# Shaping a helical minibinder against a Bacillales dehydrogenase

The target, a dehydrogenase from Bacillales or one domain of it: MSQLYRITRAFQENGESEASGISLEECKAYFASKPDFTYTTVFTVKGQTTMSIEGEFFMWSFGEAQIPFRHFQGDIYVSGTNKAVIPIMMEVAGDLRADVAEA

The starting binder, 91 residues long: DEEEEDDEDYFENHILLILWFALKEFAREGKNRREVRLLEKLVEELLKGEGNDERLWRILKKLIKKFFEFAEESGNPDFEEFFYALFKALD

The two are predicted to dock like this:
């Protein structure tokens, strides 16, 4: 029963002047203060082969898991597959004065 | 909670996440948009994770191979390399 989410300012009336949404600079500054997040420009998955994609990623460390929060075009995308991410996602949205919506 | 941490295989989930992230970029290009949307919808259904059977995974693998062939025709080497690596990772 997982959901796909985005942290977004797109639903805010007074956000029209900030139509770019959450800027990458703001995102980087915010996550830099969070010890459980690591910024990377490459998300890598290892298995029988290694696969990578470039992007703006803030990897949330939870135990042995690494869960990506991806900044793209003013939004932050997060998968709710691991339910532990949900409180963190809500905290991030609140701190960034944004909303959580279905992606 | 007992099985939820689950061994649902972080590998498969993370591969689907990589694909989901990539498809949002590729959907911005005007070429092959219908095929990109189909693949995106399938990936989203798999990420939502409800009792998906091996049939959906087989369809995904076939579509990924087809996209690798499209990528060769498009002349975008990053697109081509990505889908080749994705196909190998899912095999």
């Amino acid at each position: 029963m997982s959901q796909l989410y985005r942290i977004t300012r797109a639903f805010q009336e007074n956000g029209e002047s900030e139509a770019s949404g959450i800027s990458l600079e703001e995102c980087k500054a915010y996550f830099a203060s969070k010890p459980d997040f690591t910024y990377t420009t490459v998300f890598t998955v290892k298995g029988q082969t290694t696969m990578s994609i470039e992007g703006e990623f803030f990897m949330w460390s939870f135990g042995e898991a690494q869960i990506p929060f991806r900044h793209f075009q003013g939004d932050i995308y997060v998968s709710g597959t691991n339910k532990a991410v949900i409180p963190i996602m809500m905290e991030v949205a609140g701190d960034l004065r944004a909303d959580v919506a279905e992606a | 909670d007992e099985e939820e941490e689950d061994d649902e295989d972080y590998f498969e989930n993370h591969i689907l996440l990589i694909l989901w992230f990539a498809l949002k970029e590729f959907a911005r290009e005007g070429k092959n948009r219908r095929e990109v949307r189909l693949l995106e919808k399938l990936v989203e259904e798999l990420l939502k994770g409800e009792g998906n059977d091996e049939r959906l995974w087989r369809i995904l693998k076939k579509l990924i191979k087809k996209f690798f062939e499209f990528a060769e025709e498009s002349g975008n080497p990053d697109f081509e390399e990505f889908f080749y690596a994705l196909f190998k990772a899912l095999d």

The site is mostly strand surface. The target's F43, V45, M51, I53, F57 and P68 form a hydrophobic patch, with R70, F72 and Y77 alongside. The binder lays helix 1 across these residues, while helix 2 meets the target's N-terminus and helix 4 touches its M51. All structures and binding outcomes here come from models, and none has been measured.

## 1. Positions 14 and 22

The first variant changes binder H to F at position 14 and A to F at position 22. H14 contacts target F43 and V45 and hydrogen-bonds to the Q66 backbone, while A22 grazes I53. The pair comes out behind the starting design in the prediction, with no reliable pose. Either the lost hydrogen bond or added bulk could be responsible.

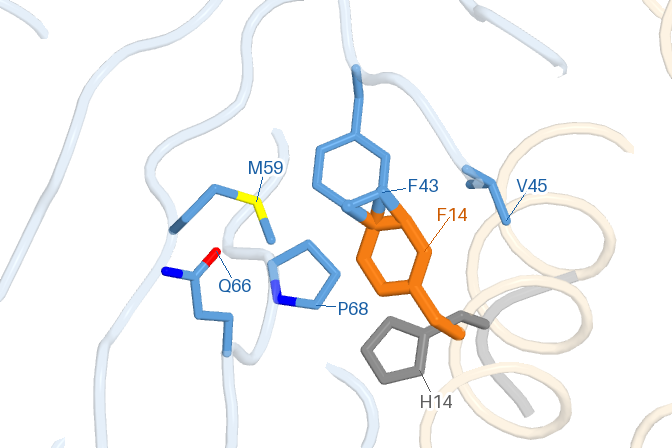
H to F at position 14 near target F43, V45 and Q66, with the old side chain gray, the new one orange and target residues blue. Throughout, dashed lines are the polar contacts of just the one model drawn; the discussion ignores those that don't recur across predictions.

## 2. Positions 11 and 22

Here F becomes L at position 11, which rests against target V45, K46 and G47, and A becomes G at position 22, near I53. Predicted affinity is lower, and the pose is uncertain. Leucine may cover less surface, or glycine may loosen the helix.

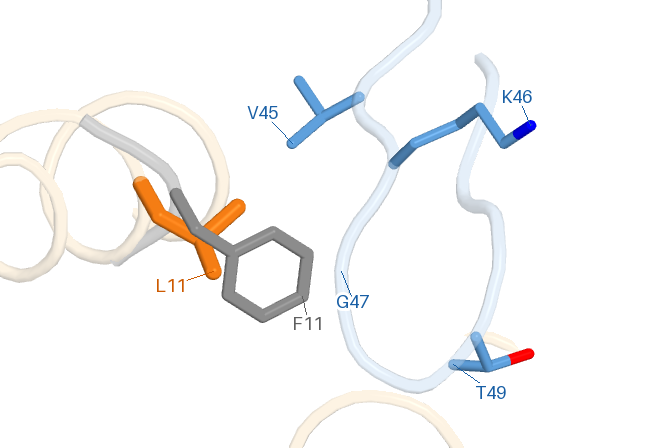
F to L at position 11, with target V45, K46 and G47.

## 3. Position 89

The change is A to F at position 89 in helix 4, where alanine touches only target M51. It is predicted to be advantageous and is kept. F89 reaches target V45, G47, T49 and M51, while binder F11 gives up V45 and G47. The ring probably covers hydrophobic surface that alanine is too short to reach.

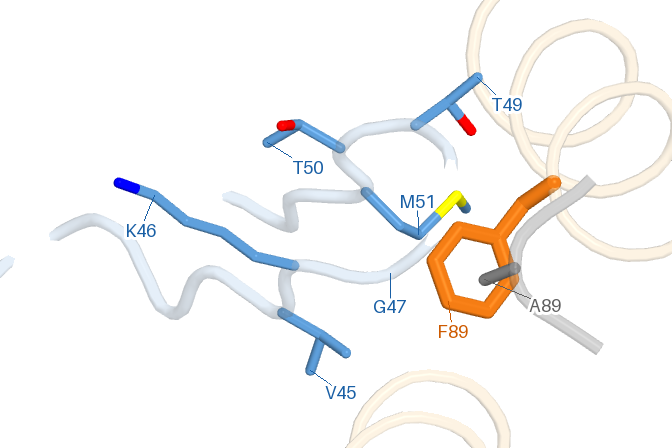
A to F at position 89, with target V45, G47, T49 and M51.

## 4. Position 20

Next is W to Y at position 20, whose indole lies against target L4, Y77, V78, S79 and A103. The variant falls far behind the best design so far in the prediction and cannot be placed reliably. Tyrosine's smaller, more polar ring probably fails to span this broad surface.

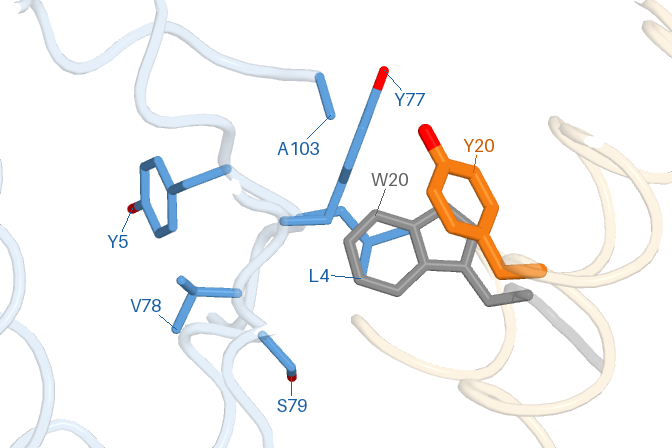
W to Y at position 20, with target L4, Y77, V78, S79 and A103.

## 5. Positions 9 and 14

This variant combines D to S at position 9, which has no stable target contact, with H to F at position 14, now touching V45. Predicted affinity is much lower, with no dependable pose. Suspicion falls on F14 because it sits at the interface, though it is not tested alone.

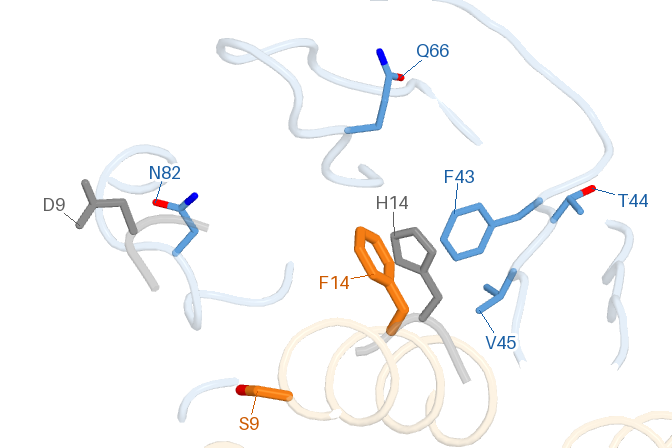
H to F at position 14 and D to S at position 9, with target F43, V45 and Q66.

## 6. Position 17

Changing L to K at position 17 replaces a side chain nestled against target F43 and P68. This is predicted to be severely damaging, and no convincing complex emerges. The likely cost is burying a charge against nonpolar residues.

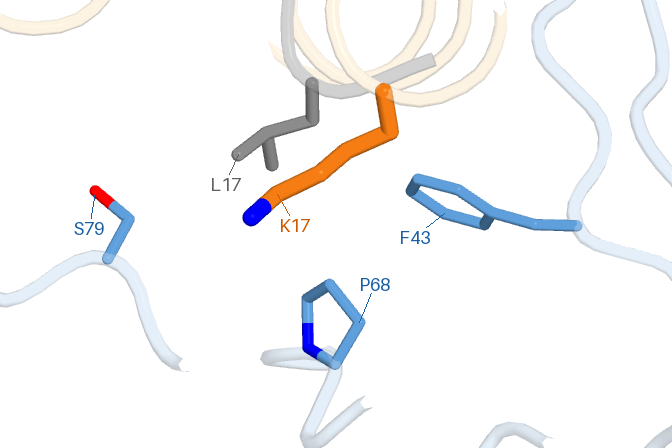
L to K at position 17, laid onto the earlier design's pose, with target F43, P68 and S79.

## 7. Positions 14 and 86

Now H becomes I at position 14, beside target V45, and L becomes W at position 86, against M51. The variant is far inferior by the score and lacks a trustworthy pose. Branched isoleucine may fit poorly, or tryptophan may crowd the interface.

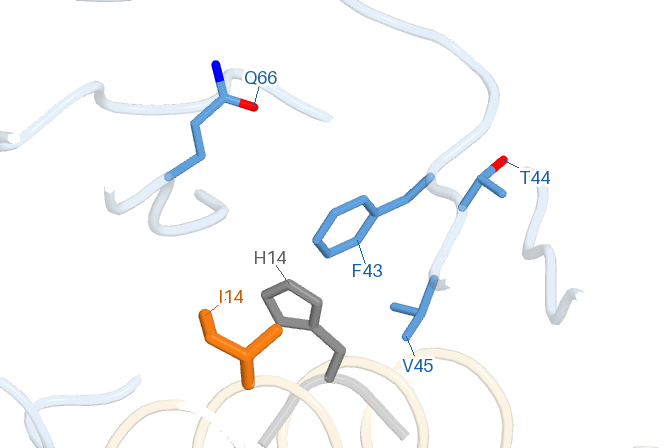
H to I at position 14, with target F43, V45 and Q66.

## 8. Position 18

The change is I to L at position 18, which contacts target F43, V45, M51, S52 and I53. Predicted affinity is higher, so this becomes the best design so far. Leucine keeps the same partners, and binder A22 gains contact with I53. Its shape, or its stronger preference for helices, may seat helix 1 better.

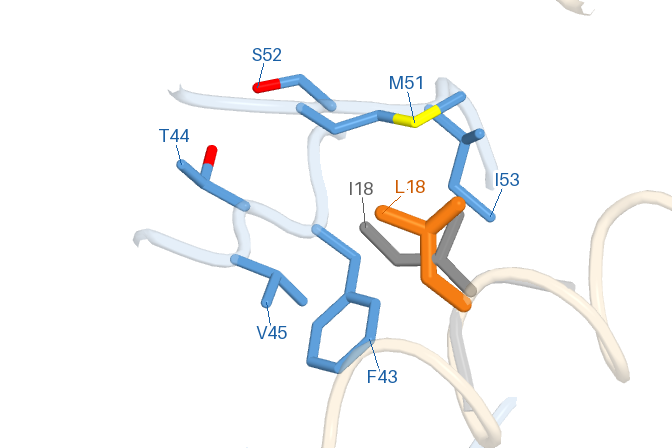
I to L at position 18, with target F43, V45, M51 and I53.

## 9. Positions 3 and 25

This variant makes E to D at both position 3 and position 25. E3 has no lasting target contact, while E25 forms a salt bridge with target R70 and touches F72. The pair comes out ahead in the prediction and is carried forward. D25 retains the salt bridge but leaves F72. Binder I15 gains V45, while A22 loses I53 and R28 loses a hydrogen bond to Q73. These shifts do not clearly explain the gain.

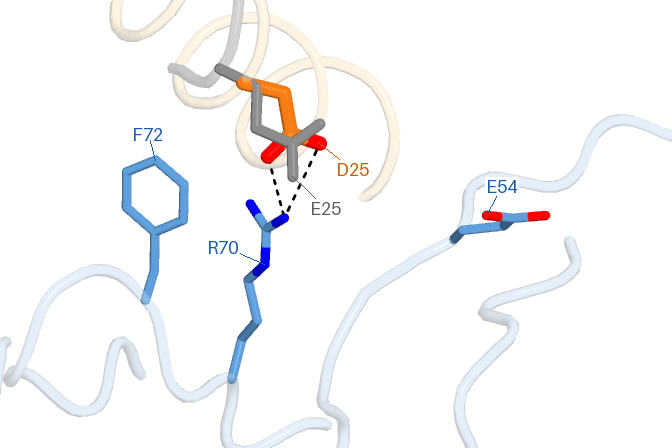
E to D at position 25, with target R70 and F72.

## 10. Positions 11 and 18

Here F becomes N at position 11, currently without a steady partner, and L becomes D at position 18, amid target F43, V45, M51 and I53. Predicted affinity is far lower, and the pose is unresolved. A carboxylate in the hydrophobic patch is the likelier cause, although N11 may contribute.

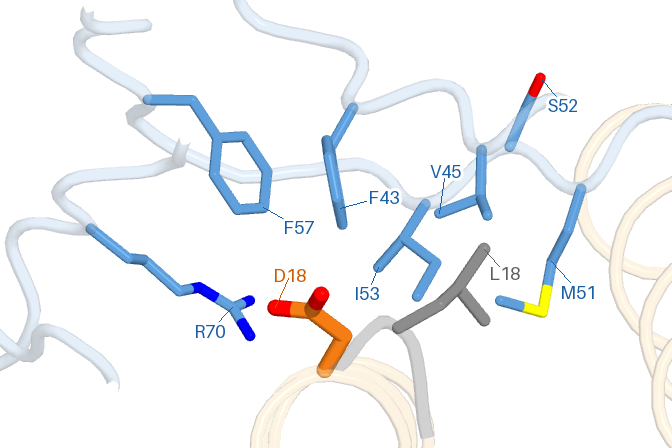
L to D at position 18, with target F43, V45, M51 and I53.

## 11. Position 48

Next is K to A at position 48 in helix 2, whose backbone hydrogen-bonds to that of target S2. The change is predicted to be damaging. A48 touches Q3 instead, and contacts shift along helices 1 and 4. Alanine could make the same backbone bond, so its loss suggests an indirect effect on positioning.

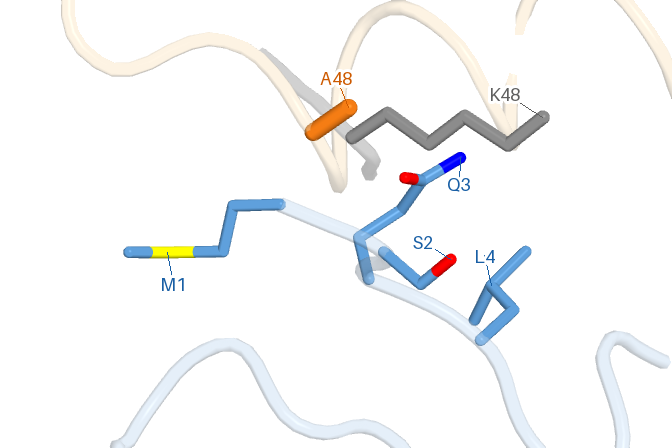
K to A at position 48, with target S2, Q3 and L4.

## 12. Positions 14 and 21

This variant pairs H to Q at position 14, beside target V45, with F to Y at position 21. F21 sits among F43, I53, F57, P68 and R70, and its backbone hydrogen-bonds to R70. The pair is inferior by the score. Q14 contacts F43 and V45 and bonds to the Q66 backbone, while Y21 bonds to the Y77 backbone but loses I53. Binder I15 also loses V45 and M51, so the new hydrogen bonds may not repay the lost packing.

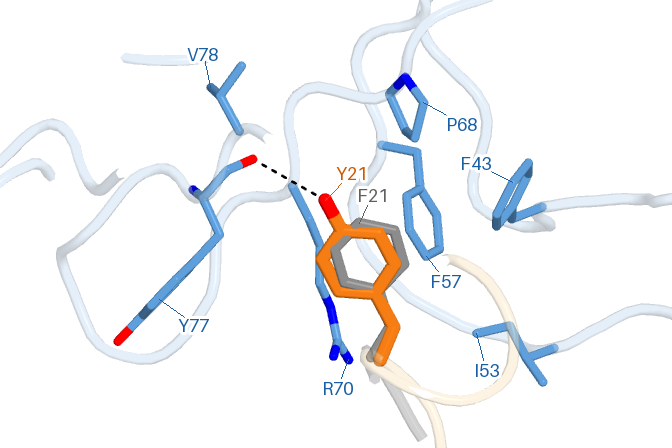
F to Y at position 21, with target F43, I53, F57, R70 and Y77.

## 13. Positions 24 and 28

Now K becomes Q at position 24, against target F72 and Y77, and R becomes A at position 28, against F72 and Q73. Predicted affinity is higher, and both changes are kept. Q24 holds its contacts and adds a hydrogen bond to R70, while A28 retains only F72. That bond may help, as may removing positive charge near R70, but neither change can be credited alone.

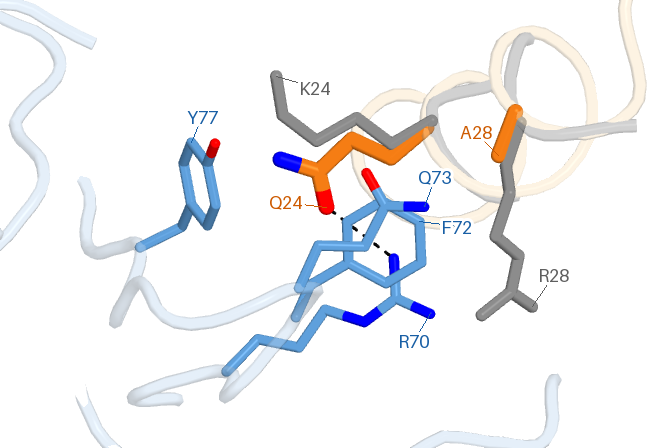
K to Q at position 24 and R to A at position 28, with target R70, F72, Q73 and Y77.

## 14. Positions 21 and 82

This variant makes F to Y at position 21, in the pocket by target F43 and F57, and at position 82, against M51. It comes out far behind in the prediction. Both rings keep their partners, but binder L47 and K48 lose their backbone bonds to target S2. The hydroxyls may be costly to bury or may displace helix 2.

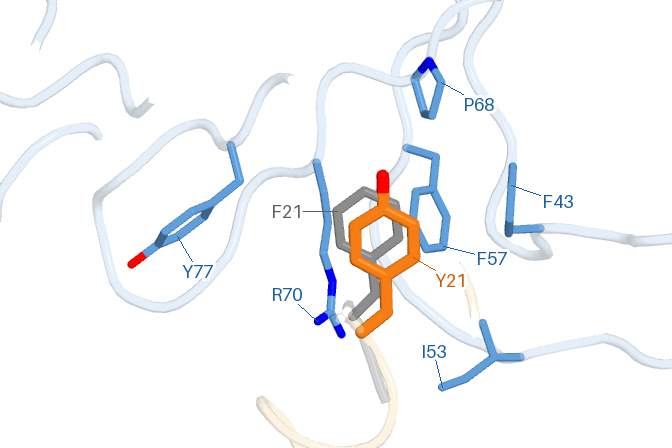
F to Y at position 21, with target F43, I53, F57 and P68.

## 15. Position 21

Here F to Y at position 21 is made alone, among target F43, I53, F57, P68 and R70. Predicted affinity is lower. Y21 loses I53, and this largely nonpolar pocket seems to prefer an unsubstituted ring. The larger drop in the previous variant suggests that Y82 adds its own penalty.

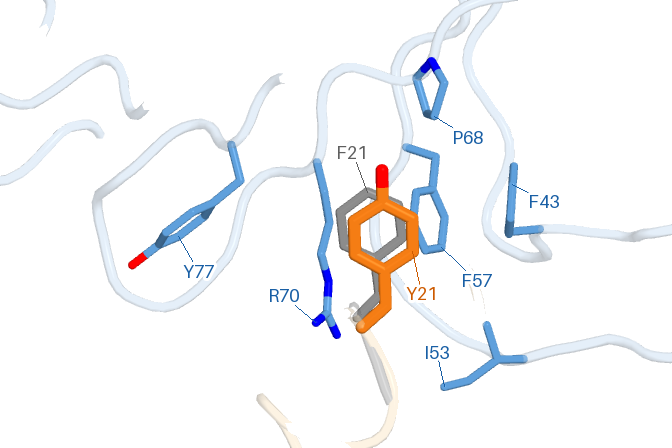
F to Y at position 21, with target I53, F57, P68 and R70.

## 16. Positions 18 and 82

The changes are L to Y at position 18, in the hydrophobic patch, and F to Y at position 82, against target M51. Together they are predicted to be very damaging. Y18 keeps leucine's partners, but Y82 only brushes S2's distant neighbour in sequence S52, and the backbone bonds to S2 disappear again. Extra bulk may push the helices out of place.

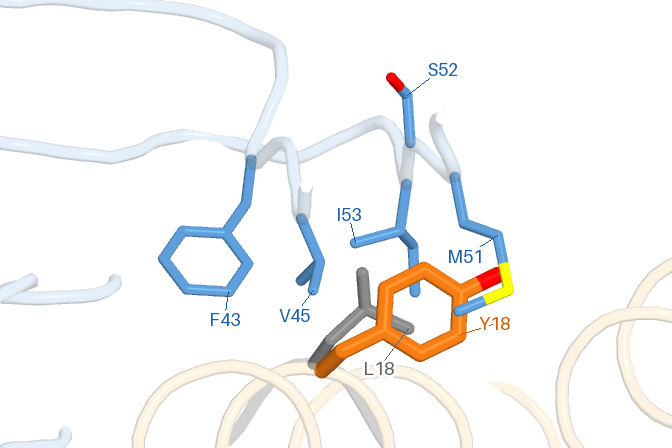
L to Y at position 18, with target F43, V45, M51 and I53.

## 17. Positions 48 and 85

This variant combines K to A at position 48, which bonds to target S2 and touches L4, with A to N at position 85, which grazes M51. The pair is predicted to be tolerated, with no clear gain, and is not kept. A48 only skims M1 and Q3, the S2 bonds are lost, and N85 still grazes M51. The contacts do not explain why alanine was costly earlier but not in this setting.

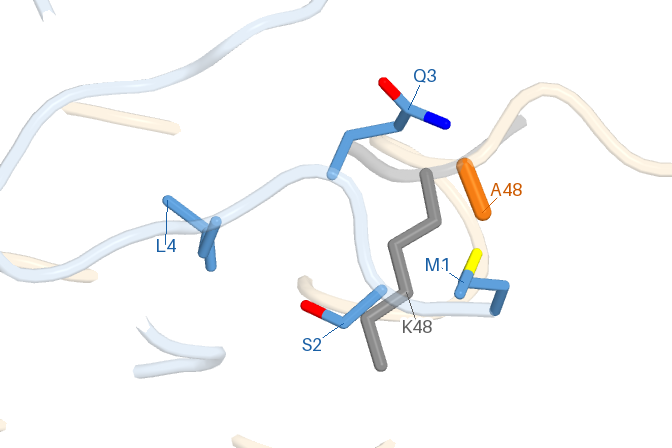
K to A at position 48, with target M1, S2, Q3 and L4.

## 18. Positions 17 and 24

Here L becomes M at position 17, against target F43 and P68, and Q becomes Y at position 24, which bonds to R70 and touches F72 and Y77. Predicted affinity is about the same, and neither change is kept. M17 trades F43 for S79, and Y24 keeps its aromatic neighbours but loses the R70 bond. Binder E44 now bonds to S2 in place of L47 and K48, so gains and losses may cancel.

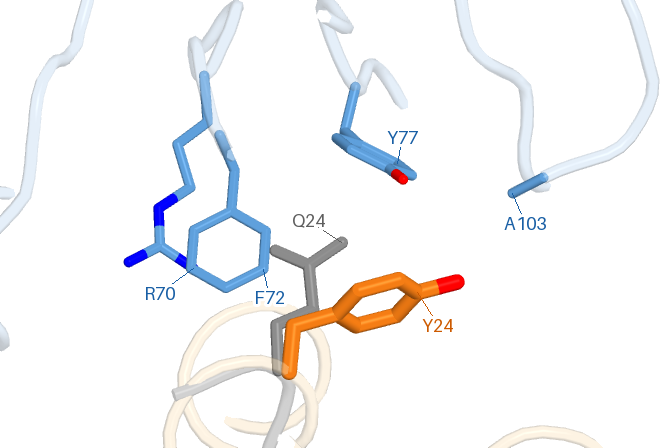
Q to Y at position 24, with target R70, F72 and Y77.

## The final design and what the target wants

The best design overall is variant 13, carrying D3, L18, Q24, D25, A28 and F89: DEDEEDDEDYFENHILLLLWFALQDFAAEGKNRREVRLLEKLVEELLKGEGNDERLWRILKKLIKKFFEFAEESGNPDFEEFFYALFKFLD

It comes out far ahead of the start in the prediction, with a confidently modelled interface.

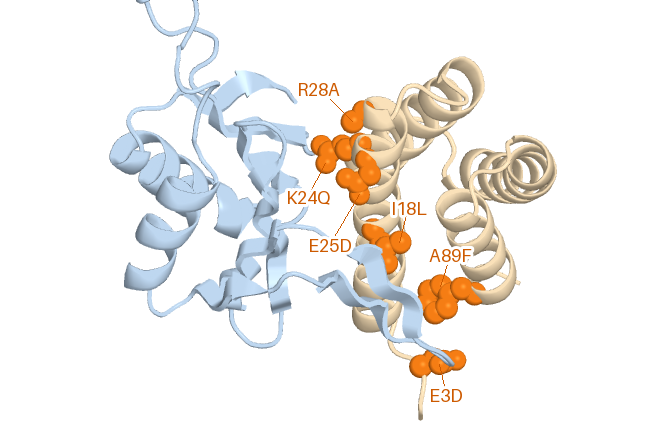
The final complex, with the target pale blue, the binder pale orange and side chains that differ from the start as orange spheres.

The predictions favor a hydrophobic core on helix 1: L17 against target F43 and P68, L18 against V45, M51 and I53, a broad W20 over L4 and Y77, and F21 beside F57. On helix 4, they favor a large ring at position 89, joining F82 and L86 around target M51.

Polar residues suit the edges. Binder H14 bonds to the target's Q66 backbone, Q24 and D25 engage R70, and helix 2 pairs with the S2 backbone, although some variants lose that pairing without a net penalty.

The predictions disfavor lysine at position 17 and tyrosine at 20 or 21. Aspartate or tyrosine at 18, tyrosine at 82 and replacements for F11 or H14 also look risky, though each appears only alongside another change.